# Recognizing a mixed polar and nonpolar surface on an M17 aminopeptidase

A surface that sets glutamates beside aromatic and aliphatic side chains poses two chemical problems at once. A binder must shield the nonpolar groups from water while giving partners to the charges it covers. Here a 114-residue nanobody meets such a site on a peptidase M17 leucyl aminopeptidase N-terminal domain-containing protein from Myxococcia.

Target sequence: MSRRARIDVEVANLRRLDDCPGDLLILTVFADERPLPGLAGLADWRLCGALSRWFLEGFVTGEAGERVLYPTRGRLSHPKLFLLGLGPRAQHRTDRACLLAREGMAAAIALGAARITCGLFGMERLPTPLERSVPELLATLTADPALELLTLTVEAPLVDRVKEITGMARQA

Starting nanobody: QVQLVESGGGLVQAEGSLRLSCLVSGDVSSIYIMGWYRQAPGKQREFVARINTFGSTKYADSVRGRFTISKDNSKKTLYLQMGSLQPEDTAVYYCRLVAFGDYWGQGTQVTVSS

Every structure and binding outcome here comes from computation, with no experimental measurement. Residues are numbered sequentially along each chain, without an antibody numbering scheme.

On the target, helical residues W54 and E57 lead into a loop bearing F59, T61 and E63, then a strand running from G65 to P71. The nanobody covers this stretch with its three complementarity-determining regions (CDRs) and framework residues Y37 and F47. Each variant is compared with the parent sequence, meaning the best design so far.

## F100V

F100V in CDR3 is predicted to be very harmful. The parent's F100 lies against target L69, Y70, P71 and K80, and its backbone hydrogen bonds to that of L69. With valine, no reliable complex emerges. Branching so close to the main chain may disturb this backbone pairing.

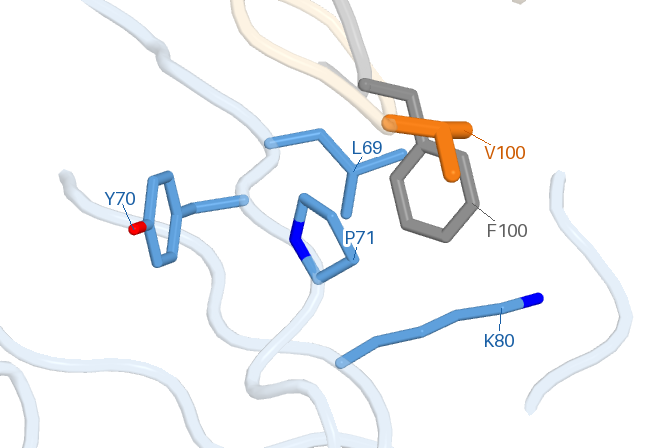
F100V near target L69, Y70, P71 and K80, with the old side chain gray, the new one orange and target residues blue. Only one of the repeated predictions is pictured each time, with dashes for its possible hydrogen bonds; the discussion ignores those that don't recur across predictions.

## S29G

S29G in CDR1 is predicted to be harmless, with no clear gain, so the parent stays. Serine only grazes target L69, and glycine makes no consistent contact. Nanobody R50 also loses its salt bridge to target E63, apparently at little cost.

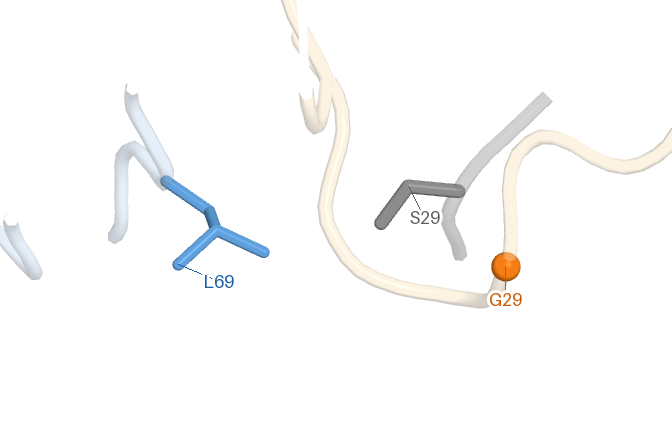
S29G beside target L69.

## I33P

I33P is predicted to impair binding severely. This CDR1 isoleucine rests on target F59, E66 and V68, whereas the proline variant cannot be placed with confidence. Proline has a shorter reach and constrains the backbone, and either could spoil a close fit.

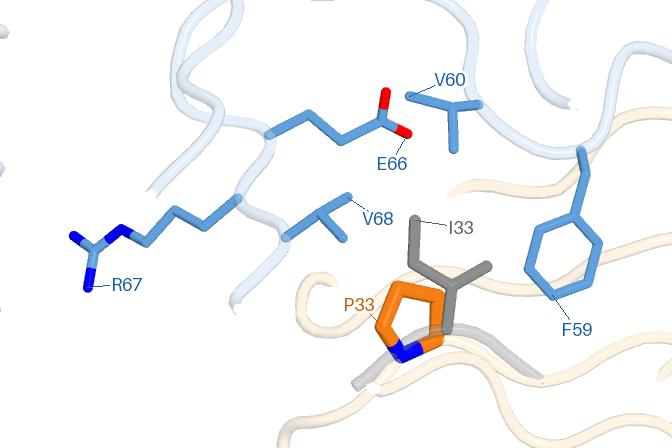
I33P laid onto the parent's pose, with target F59, V60, E66, R67 and V68.

## S56I

S56I ranks far lower, and its binding geometry is uncertain. In CDR2, S56 hydrogen bonds to target E63. Isoleucine cannot make that bond, and its branched side chain may crowd the carboxylate.

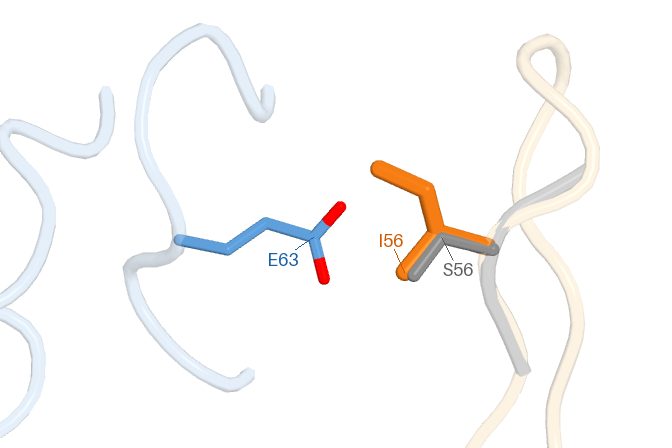
S56I laid onto the parent's pose beside target E63.

## V98A and F100L

V98A with F100L gives a much poorer predicted binder that lacks a dependable pose. The pair shortens the side chain touching target W54 and F59 and removes the ring lying along L69 to P71. Either CDR3 mutation could be responsible.

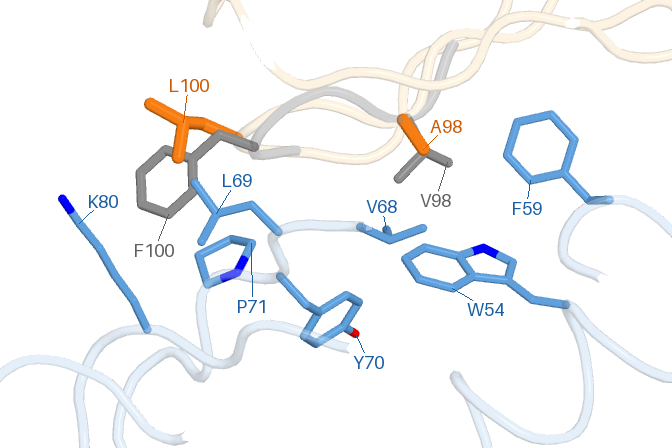
V98A and F100L with target W54, F59, V68, L69, Y70, P71 and K80.

## G101A

G101A is predicted to bind more weakly. The CDR3 glycine only brushes target L69 and P71, so lost contacts hardly explain why the model becomes unreliable. The loop may need a conformation that glycine adopts more easily.

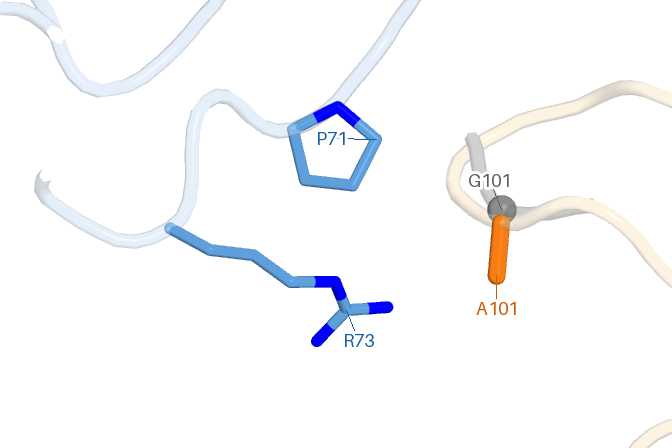
G101A laid onto the parent's pose near target P71 and R73.

## Y32D and S56T

Y32D with S56T is predicted to be harmful, and leaves the pose in doubt. Y32 in CDR1 has no persistent target contact, though it may support its own loop. Threonine retains the hydroxyl that S56 offers target E63, but adds a branch. The two effects cannot be separated.

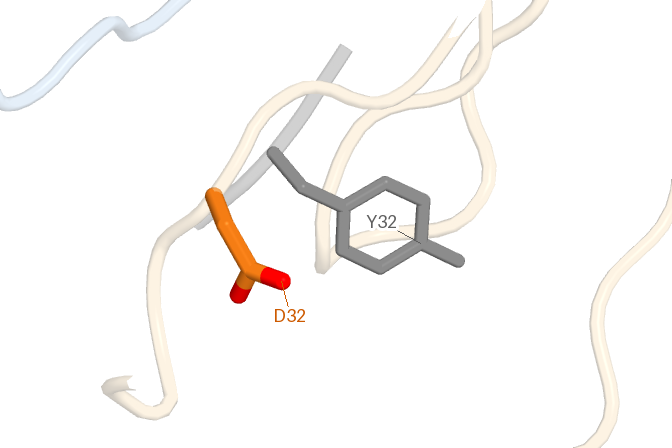
Y32D, with no target residue close enough to be drawn.

## F54R and F100N

F54R with F100N is predicted to improve binding, and this variant becomes the parent sequence. In CDR2, a ring resting on target G65 gives way to an arginine near the like charge of target R67. In CDR3, the broad contact of F100 shrinks to a light touch on target L69 and P71.

These contacts do not explain the gain, and neither mutation can be credited alone. In this background, at least, position 100 needs no aromatic ring, so lost bulk is an incomplete explanation for F100V.

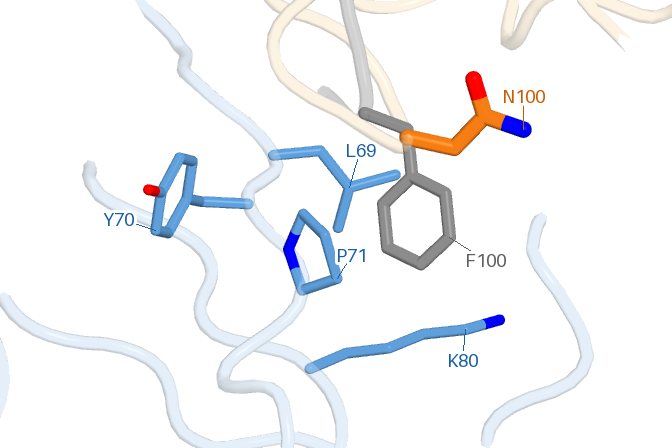
F100N with target L69, Y70, P71 and K80.

## I33L and N100S

I33L with N100S ranks far below the new parent, with no trustworthy arrangement of the two chains. I33 fits against target F59, V60, E66 and V68, while N100 only skims L69 and P71. Leucine's different branching may suit that surface poorly, as the I33P result also suggests a sensitive position, but serine could share the blame.

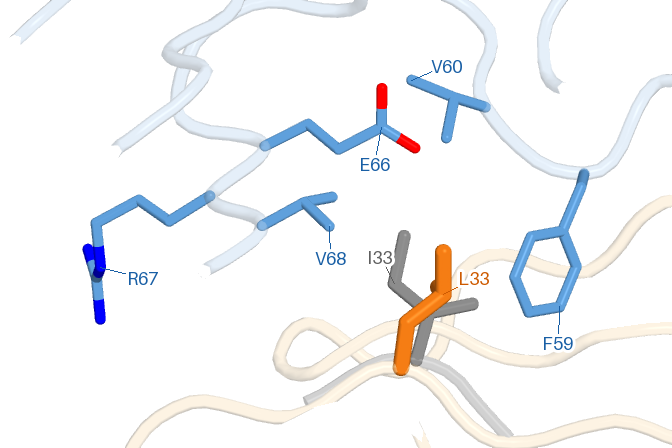
I33L with target F59, V60, E66, R67 and V68.

## I31L and V98A

I31L with V98A is a poorer predicted binder. In CDR1, I31 contacts target R67, V68, F82 and L111, whereas leucine keeps no lasting contact. A98 still reaches target W54 and F59, but nanobody F47 loses touch with F59. Thinner nonpolar packing plausibly explains the decline, although neither mutation is isolated.

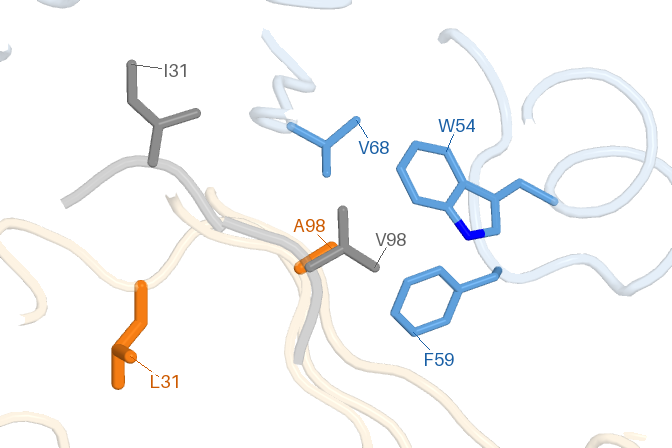
I31L and V98A with target W54, F59 and V68, the old binder laid onto the new pose.

## A99G

A99G is predicted to be helpful and is carried forward. The CDR3 alanine lightly touches target L69 and Y70, glycine touches only L69, and nanobody I31 loses contact with target L111. Since no added contact accounts for the gain, greater backbone freedom may be letting CDR3 settle against the target strand.

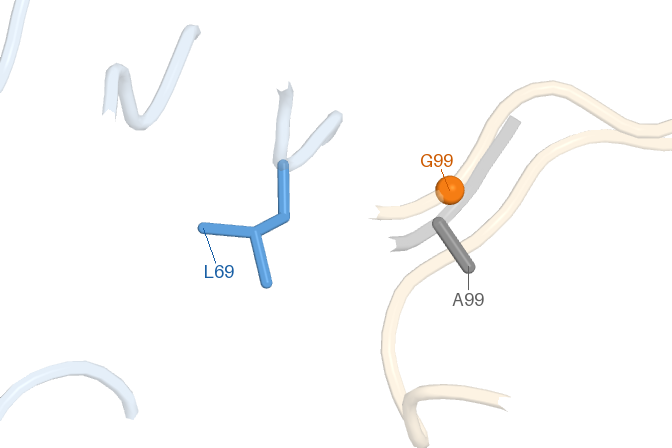
A99G beside target L69.

## S29D and G35E

S29D with G35E is predicted to bind much more weakly, and no convincing complex forms. These CDR1 positions have only glancing contacts, S29 with target L69 and G35 with target F59. Both mutations bring negative charge toward nonpolar groups, and glutamate may also lack room where glycine sits. Their separate costs are unknown.

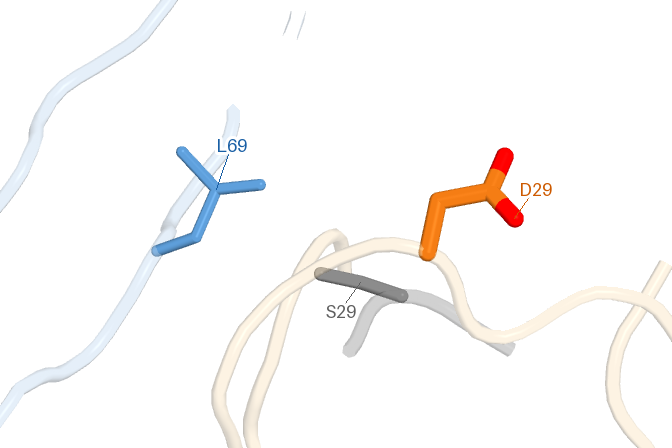
S29D laid onto the parent's pose beside target L69.

## R96L and G101A

R96L with G101A is predicted to be strongly harmful, leaving the pose unresolved. R96 in CDR3 forms a salt bridge with target E57 and lies against F59, while G101 skirts target L69, Y70, P71 and R73. The variant thus combines the loss of a charge pair with a mutation that already ranked lower in an earlier parent.

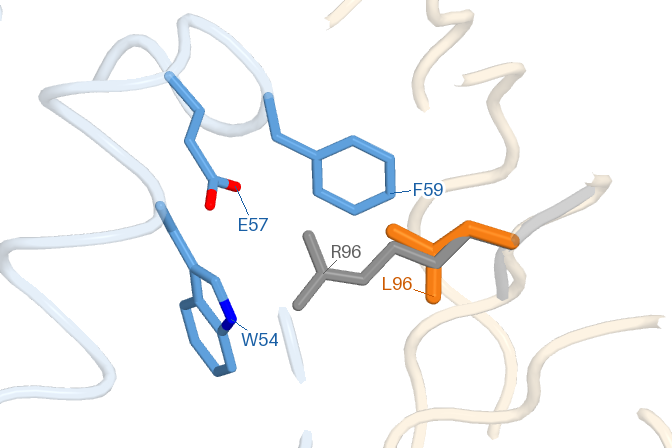
R96L laid onto the parent's pose, with target W54, E57 and F59.

## R96L

R96L alone also ranks far lower and yields no reliable model, so this mutation suffices for a large predicted loss. Leucine could offer target F59 a nonpolar surface, but cannot balance the charge of E57.

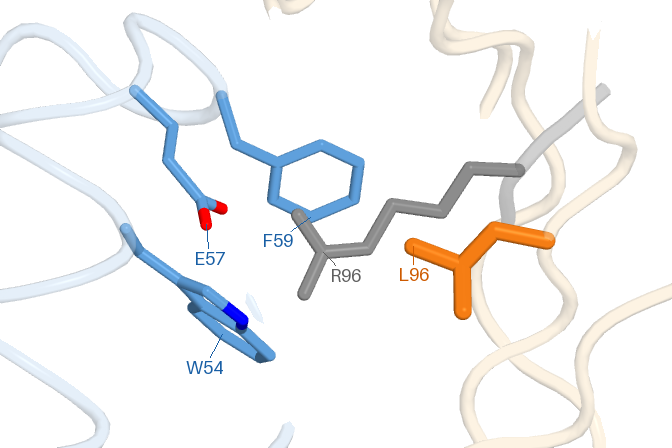
R96L with target W54, E57 and F59.

## R96W

R96W is predicted to impair binding greatly, again without a well-defined pose. Tryptophan offers a broad ring and a hydrogen bond donor, but no positive charge. Together with the leucine result, this suggests that the salt bridge to target E57 matters more than nonpolar bulk here.

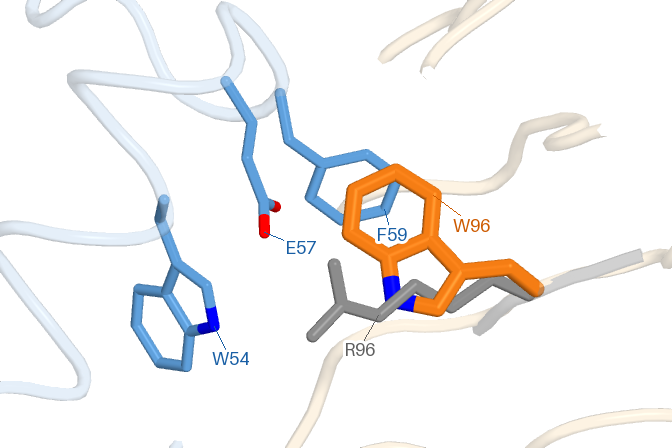
R96W laid onto the parent's pose, with target W54, E57 and F59.

## V98L

V98L is predicted to bind more tightly and becomes the parent sequence. Valine contacts target W54 and F59, and leucine keeps both while extending to V68 and Y70. The longer side chain probably fills this hydrophobic patch more completely. That fits the lower ranking of both variants containing V98A, though each carries another mutation.

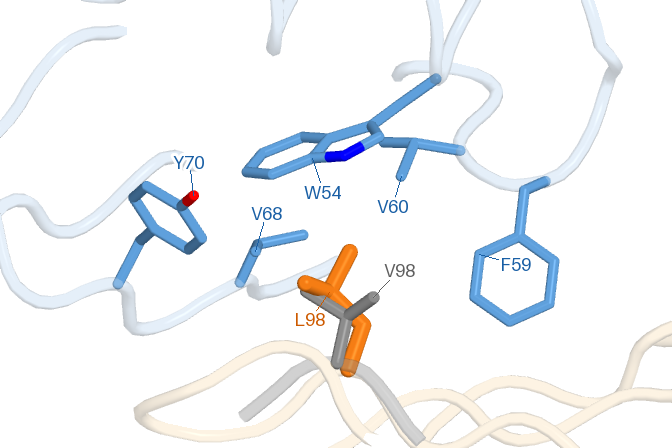
V98L with target W54, F59, V60, V68 and Y70.

## The final design and what the site favors

The best design carries F54R, V98L, A99G and F100N. It ranks far higher than the starting nanobody, and its interface is predicted with confidence.

Final nanobody: QVQLVESGGGLVQAEGSLRLSCLVSGDVSSIYIMGWYRQAPGKQREFVARINTRGSTKYADSVRGRFTISKDNSKKTLYLQMGSLQPEDTAVYYCRLLGNGDYWGQGTQVTVSS

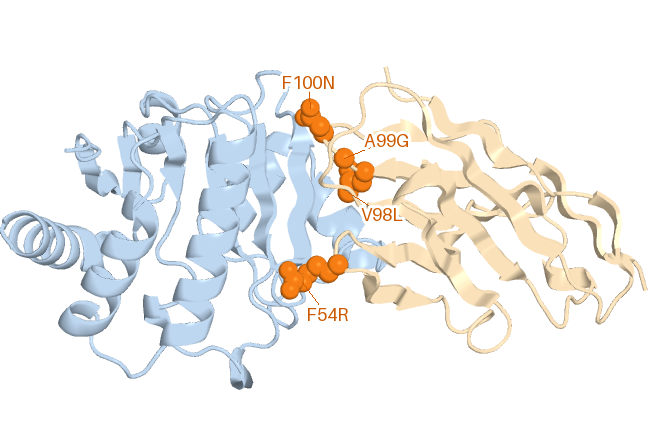
The whole final complex, with the target pale blue, the nanobody pale orange and side chains that differ from the start as orange spheres.

The predictions favor closely fitted nonpolar side chains around target F59 and its neighbors. Leucine at nanobody position 98 spans target W54, F59, V68 and Y70. Isoleucines at 31 and 33 cover the adjoining strand and loop, while framework Y37 and F47 also enclose F59.

For the target's glutamates, they favor charged and hydrogen-bonding partners. Nanobody R96 pairs with E57, supported by Y37. Nanobody R50, N52 and S56 meet E63, with R50 and N52 also engaging E66, although mutations at 50 and 52 are untested.

Along the target strand, the models favor glycines at nanobody positions 99 and 101. These flank N100, which in the final complex makes the backbone hydrogen bond to target L69 first seen with F100.

The predictions argue against an uncharged residue at 96, proline at 33, isoleucine at 56, valine at 100 and alanine at 101. With less certainty, because these mutations come in pairs, they also discourage leucine at 31 or 33, a smaller side chain at 98 and added acidic residues in CDR1.